# Helical minibinders against a mycobacterial NTF2 family protein

The binder covers a stretch of β-sheet and its adjoining loops, where hydrophobic side chains lie among charged ones. The target is a nuclear transport factor 2 family protein from an unclassified Mycobacterium, or possibly one domain of it. None of these binders has been made or assayed; all structures and outcomes are computed.

Target sequence: MFPTSCPTGGWAAAGLFLNAFTRRDFTALSTCFDPEVRFRALVPPGFVTIVGAADTARQFEQWFGGADVFDVVDASIGQLGDRLYLRWRVRMQAPGSPEAGRVVEQHAFATGGERIHALDLLCSGFHTECPTPERMETRS

Starting binder, 67 residues: MKDPKEEIISAISKLMKRSPDYNDYLKRTLKTIEKFLESDEDFDETLEFKVDYLEILSDFLNELEKQ

The binder's second helix runs past target V103, S124, L122, L42 and F47, while its third lies over R40, R83, L80 and F109. Each variant modifies the current lead, initially the starting design.

## 1. Y25W, Y53G and E63R

Relative to the starting design, Y25W with Y53G and E63R is predicted to bind far worse. In the lead, binder Y25 meets target V103, E105 and S124, Y53 covers R40, F47 and D120, and E63 touches L80. The variant cannot be placed reliably. Glycine removes a whole ring and favors helices poorly, making it a plausible but unisolated cause.

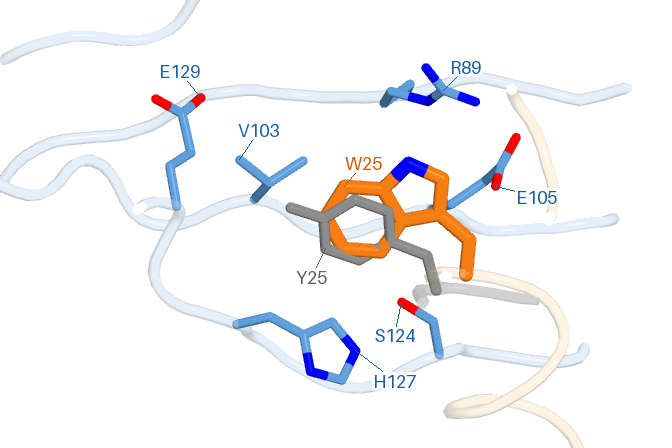
Y25W near target V103, E105 and S124, with the old side chain gray, the new one orange and target residues blue. Each close-up shows one of several predicted models, with close polar atoms joined by dashes; the text follows the consensus of the predictions, so the two can differ.

## 2. R28Q, F36R and L57F

Against the current lead, R28Q with F36R and L57F loses heavily on predicted binding. No dependable binding mode emerges. Binder R28 originally lies along target S124 and H127, F36 against L42 and F47, and L57 against L122. Arginine may suit the greasy patch at position 36 poorly.

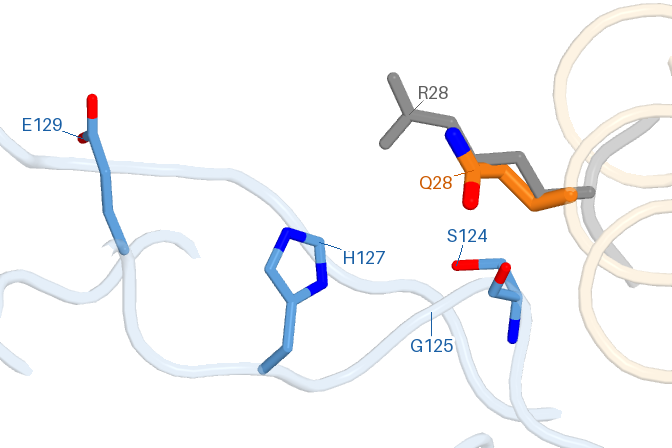
R28Q beside target S124, G125 and H127.

## 3. Y25E, L57A and F60Y

With Y25E, L57A and F60Y, the binder is predicted to underperform the current lead by far. Its placement is uncertain. Glutamate at binder position 25 may repel target E105, alanine offers L122 less surface, and tyrosine adds a hydroxyl to the ring contacting H107, F109 and L122. Their effects cannot be separated.

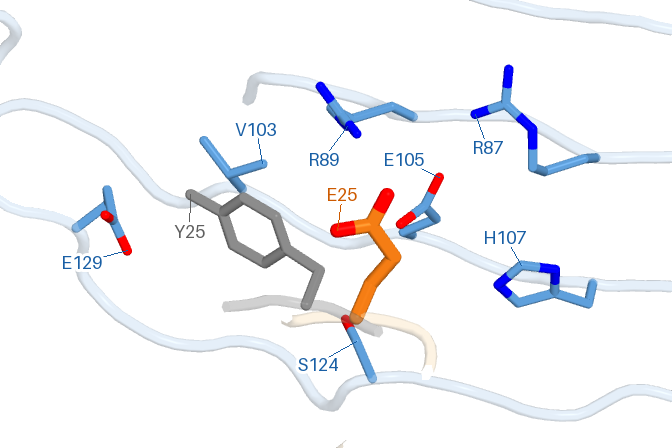
Y25E near target R89, V103 and E105.

## 4. D24T, F49L and L57A

In the D24T, F49L and L57A variant, the binder's predicted hold is much weaker. The complex has no trustworthy arrangement. Binder D24 has no persistent target contact, so suspicion falls on shrinking F49, which rests against and hydrogen-bonds to target R40, and L57, which meets L122.

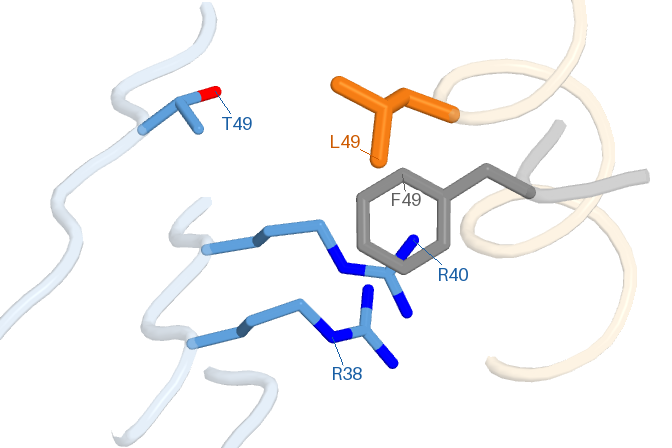
F49L beside target R38, R40 and T49.

## 5. T29A and D59E

T29A with D59E is expected to impair binding severely. Binder A29 touches target L122 but cannot make threonine's hydrogen bond to the S124 backbone. E59 retains the L80 contact and the salt bridge to R83, so the missing hydroxyl is the likelier cause. Binder F43 and F60 also lose touch with target F47 and L122, respectively.

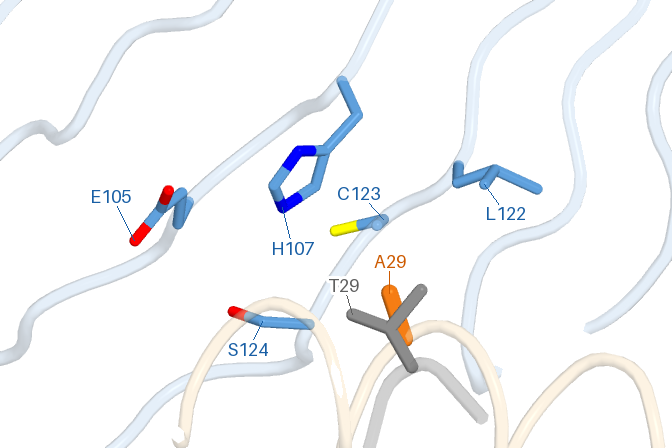
T29A near target L122, C123 and S124.

## 6. T29H and F36A

T29H with F36A leaves the predicted hold far looser than the current lead's. No reliable placement is found. Histidine may be too bulky where binder T29 bonds to the target S124 backbone, while alanine removes the ring that covers L42 and F47.

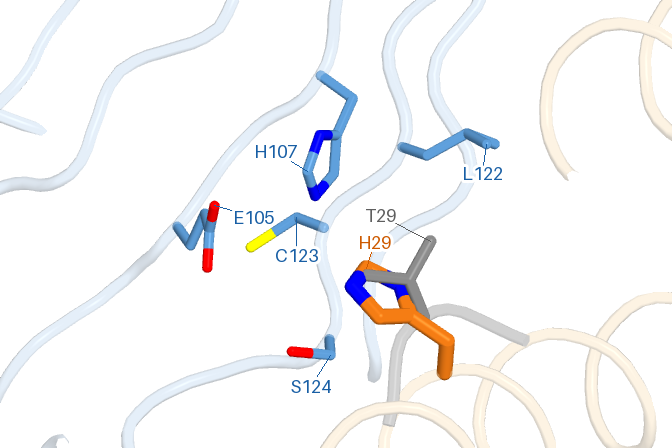
T29H near target H107, L122 and S124.

## 7. E45A, F49S and L57I

Relative to the current lead, E45A with F49S and L57I is predicted to bind worse. Binder position 45 trades a marginal contact with target T49 for one with F47. However, S49 no longer engages target R40, and I57 loses L122. New contacts from binder Y22 and Y25 to target H107 apparently do not compensate.

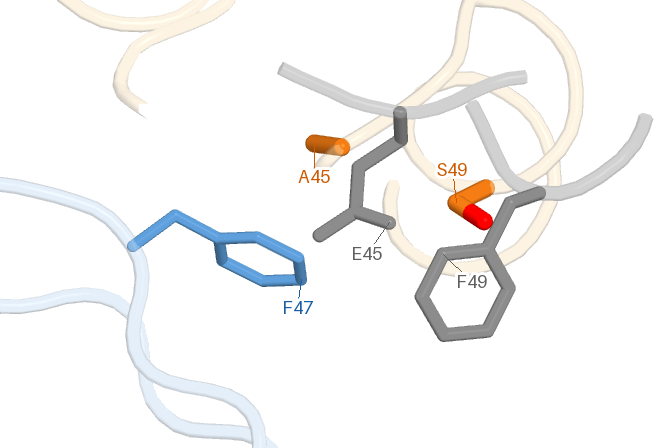
F49S and E45A with target F47.

## 8. F49D and F60M

Against the current lead, F49D with F60M loses on computed binding. The binder shifts. Its D49 meets target R40 and F47 and hydrogen-bonds to T49, but the backbone hydrogen bond with R40 disappears. Binder M60 keeps target F109 while exchanging H107 and L122 for L80 and R83. Losing both rings may outweigh these new contacts.

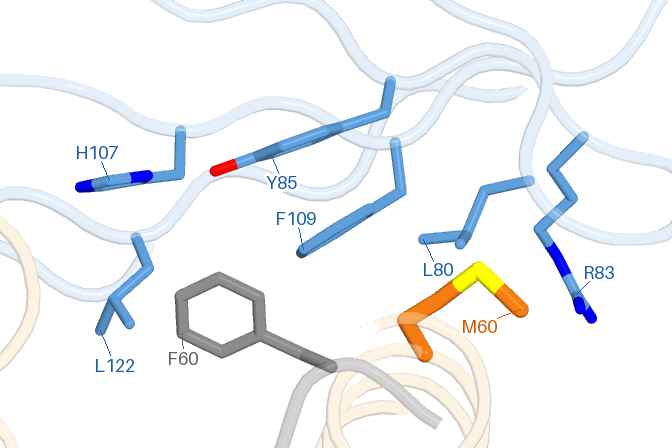
F60M among target L80, R83, H107, F109 and L122.

## 9. R28Q, F36N and F49L

Carrying R28Q, F36N and F49L, the binder is expected to fall far short of the current lead. Its position on the target is unresolved. All three side chains shrink, plausibly reducing coverage of target H127, the L42 and F47 patch, and R40, respectively.

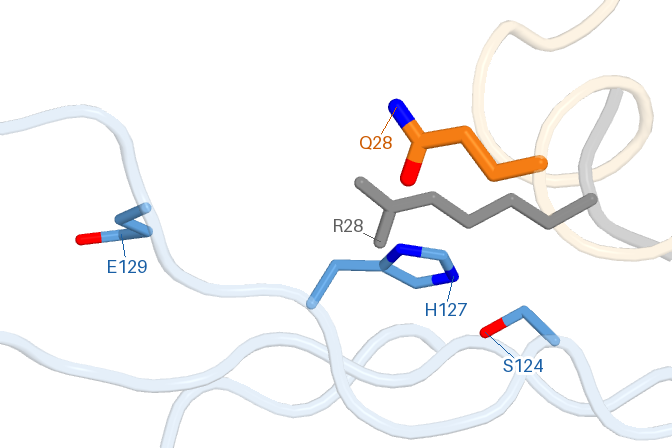
R28Q beside target S124, H127 and E129.

## 10. R28Y, F36H and Y53M

In the R28Y, F36H and Y53M variant, the binder's predicted hold is stronger. Binder Y28 keeps the contacts with target S124 and H127. H36 retains L42, leaves F47 for P44 and G46, and hydrogen-bonds to the V43 and P44 backbone. Histidine may suit this site by combining a flat ring with polar nitrogens.

Binder M53 gives up target R40, F47 and D120 and only grazes L42 and L122. Binder N23 and T29 gain hydrogen bonds to target R89 and H107, respectively, while D59 loses its salt bridge. No single substitution can be credited, and all three pass into the new lead.

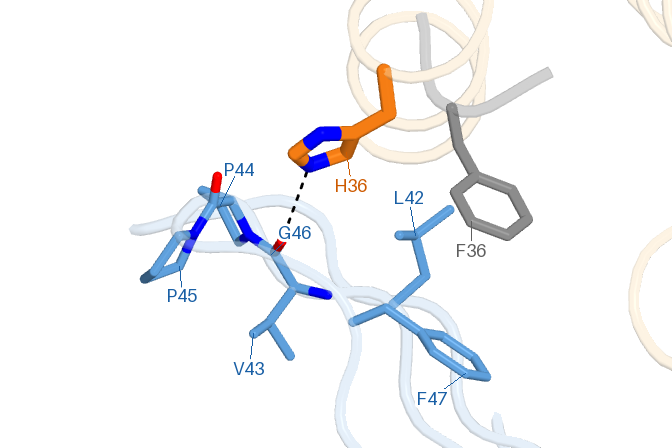
F36H beside target L42, V43, P44 and G46.

## 11. Y28S, F49R and D52W

Y28S with F49R and D52W is predicted to impair binding greatly. The binder docks differently. Its S28 loses target S124 and H127, and W52 abandons salt bridges with R40 and R83 for contact with H127. Binder F49, which in this lead spans target R40, L42, F47 and D120, becomes an arginine close to the similarly charged R89. Several anchors thus disappear together.

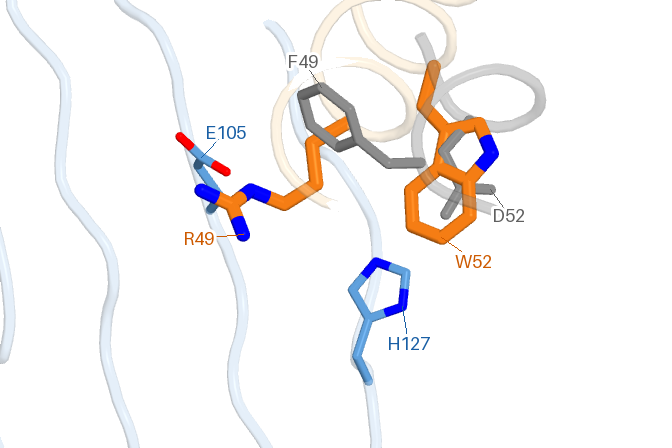
F49R and D52W with target E105 and H127.

## 12. Y25E and I56W

Y25E with I56W leaves the modelled hold much looser than the current lead's. Binder E25 hydrogen-bonds to target S124 and H127, but loses R89 and V103 and sits against the acidic E105. Binder W56 adds target D120 to its R83 and F109 contacts. Its bulk may disturb the fit, since the binder's T29 bond to S124 and D52 bridge to R83 both vanish.

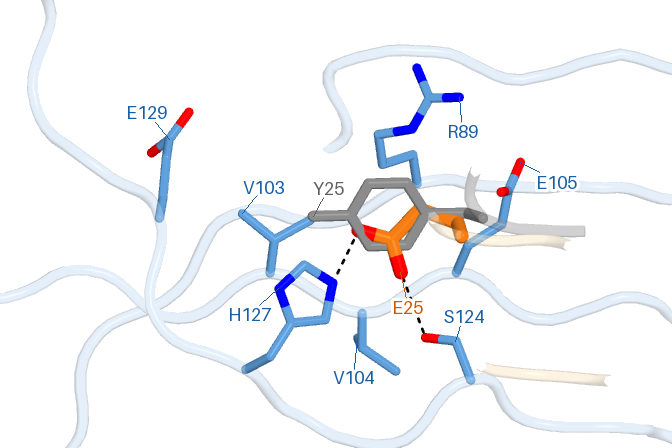
Y25E among target R89, V103, E105, S124 and H127.

## 13. L26Q, D52Q and I56V

Relative to the current lead, L26Q with D52Q and I56V is expected to bind far worse. Binder position 26 loses target H107 and only brushes E105. Neutral Q52 replaces two salt bridges with a hydrogen bond to target R40, and V56 keeps F109 but trades R83 for D120. Lost charge pairing may contribute.

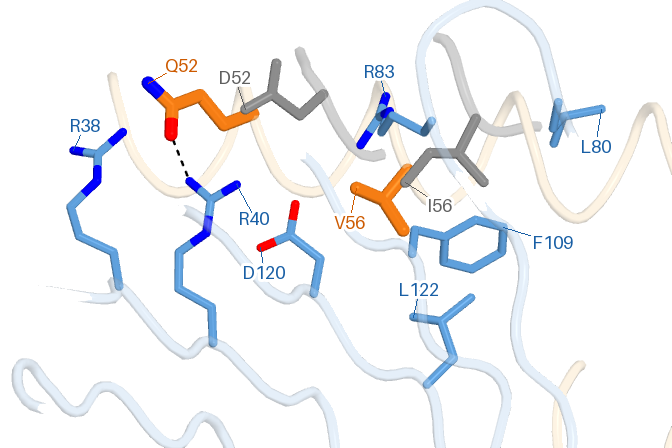
I56V and D52Q near target R40, R83, F109 and D120.

## 14. N23K, D52H and I56M

Against the current lead, N23K with D52H and I56M loses badly on modelled binding. No convincing complex results. Lysine puts a positive charge where binder N23 hydrogen-bonds to target R89 and E105. Histidine removes the acid that pairs with R40 and R83, and methionine replaces a branched side chain against R83 and F109. Any could contribute.

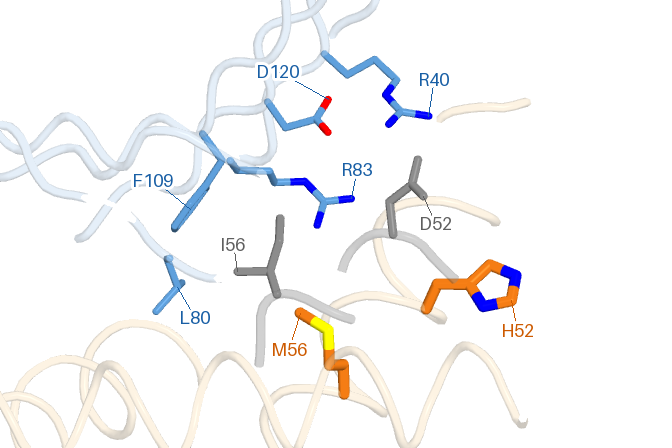
I56M and D52H near target R40, R83 and F109.

## 15. Y28V and I33D

With Y28V and I33D, the binder is predicted to perform far below the current lead. It finds no well-supported position. Binder I33 sits against target L42 and L122, where burying an aspartate is likely costly. Valine also removes the ring lying along target S124 and H127.

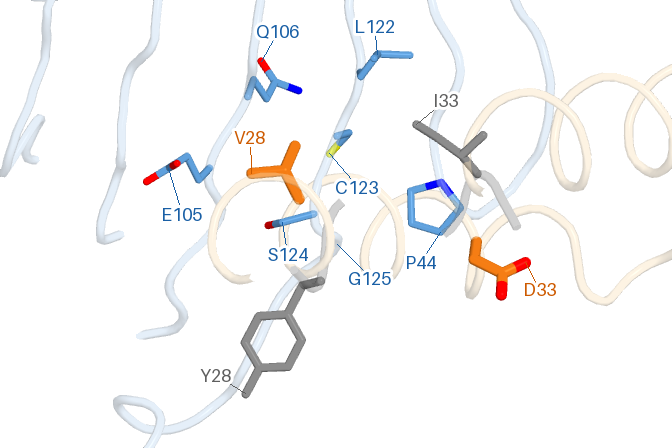
Y28V and I33D near target P44, L122 and S124.

## 16. D24Y, I33M and D44Y

In the D24Y, I33M and D44Y variant, the binder's expected hold is weaker. Binder positions 24 and 44 make no lasting target contact before or after. M33 preserves the contacts with target L42 and L122, and M53 gains firmer ones with D120 and L122. The contacts do not explain this decline.

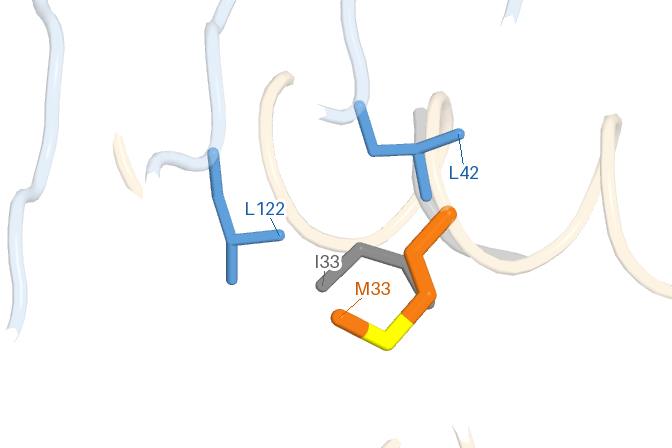
I33M against target L42 and L122.

## 17. N23H, E45Q and E55L

N23H with E45Q and E55L is predicted to impair binding. Binder H23 loses the hydrogen bonds to target R89 and E105 and merely skims R87. L55 cannot keep glutamate's salt bridge to target R83, and Q45 drops a faint F47 contact. The lost polar interactions offer the simplest explanation.

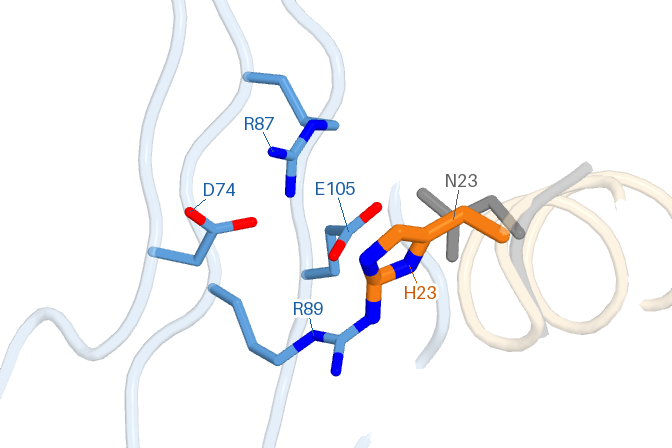
N23H near target R87, R89 and E105.

## 18. T32I and F60Y

T32I with F60Y leaves the predicted hold tighter than the current lead's. Binder I32 keeps target P44 and adds S124, so its larger nonpolar side chain may fill the space between these loops better. Binder Y60 retains target L80 and Y85 but loses F109, and H36 loses P44. F60Y also appears in variant 3, with different partners, and its own contribution remains unknown. Both substitutions are kept.

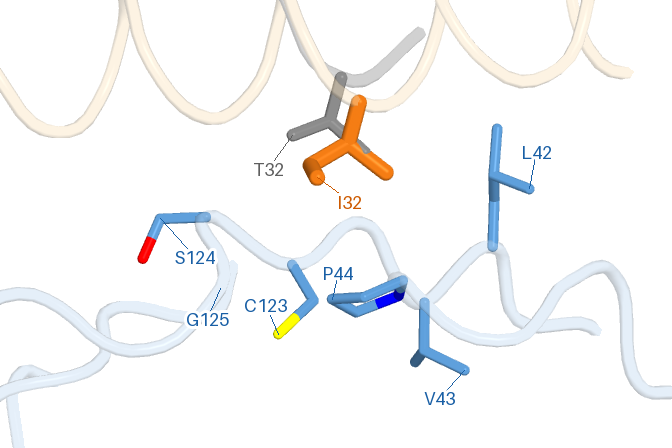
T32I near target P44, C123 and S124.

## The best design and what the target favors

Variant 18 is the best overall, carrying R28Y, T32I, F36H, Y53M and F60Y. It is predicted to bind far better than the starting design, with a confidently modelled interface.

Final binder: MKDPKEEIISAISKLMKRSPDYNDYLKYTLKIIEKHLESDEDFDETLEFKVDMLEILSDYLNELEKQ

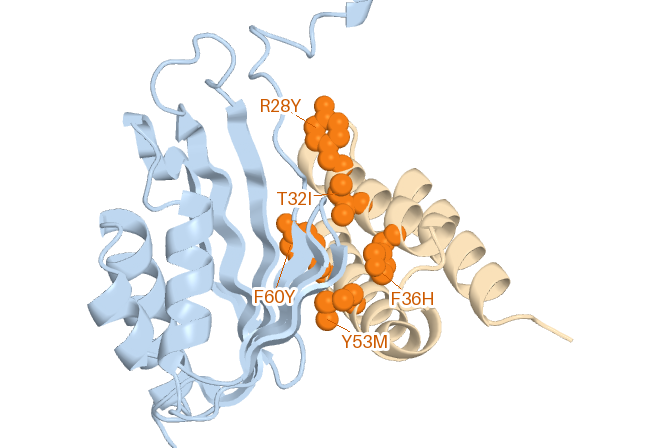
The final complex, with the target pale blue, the binder pale orange and side chains that differ from the start as orange spheres.

Because substitutions come in groups, preferences at individual positions are inferences. On the binder's second helix, the predictions favor tyrosines at 25 and 28 flanking target S124 and H127, and a small hydrogen-bonding threonine at 29 near H107. Isoleucines at 32 and 33 cover the target's P44 loop and its L42 and L122 patch, respectively, with histidine at 36 beside L42 and G46.

On the third helix, they favor phenylalanine at 49 across target R40, L42 and F47, and aspartate at 52 paired with R83, despite the nearby D120. Medium-sized hydrophobic residues, binder M53, I56 and L57, together cover target F109 and L122, while an aromatic ring at 60 meets L80 and Y85.

The predictions argue against acids at binder positions 25 and 33, small side chains at 28, and stripping the ring from 36 or 49. They also discourage removing the hydroxyl at 29, the charge at 52 or the leucine at 57. New contacts seem a poor exchange for losing these anchors.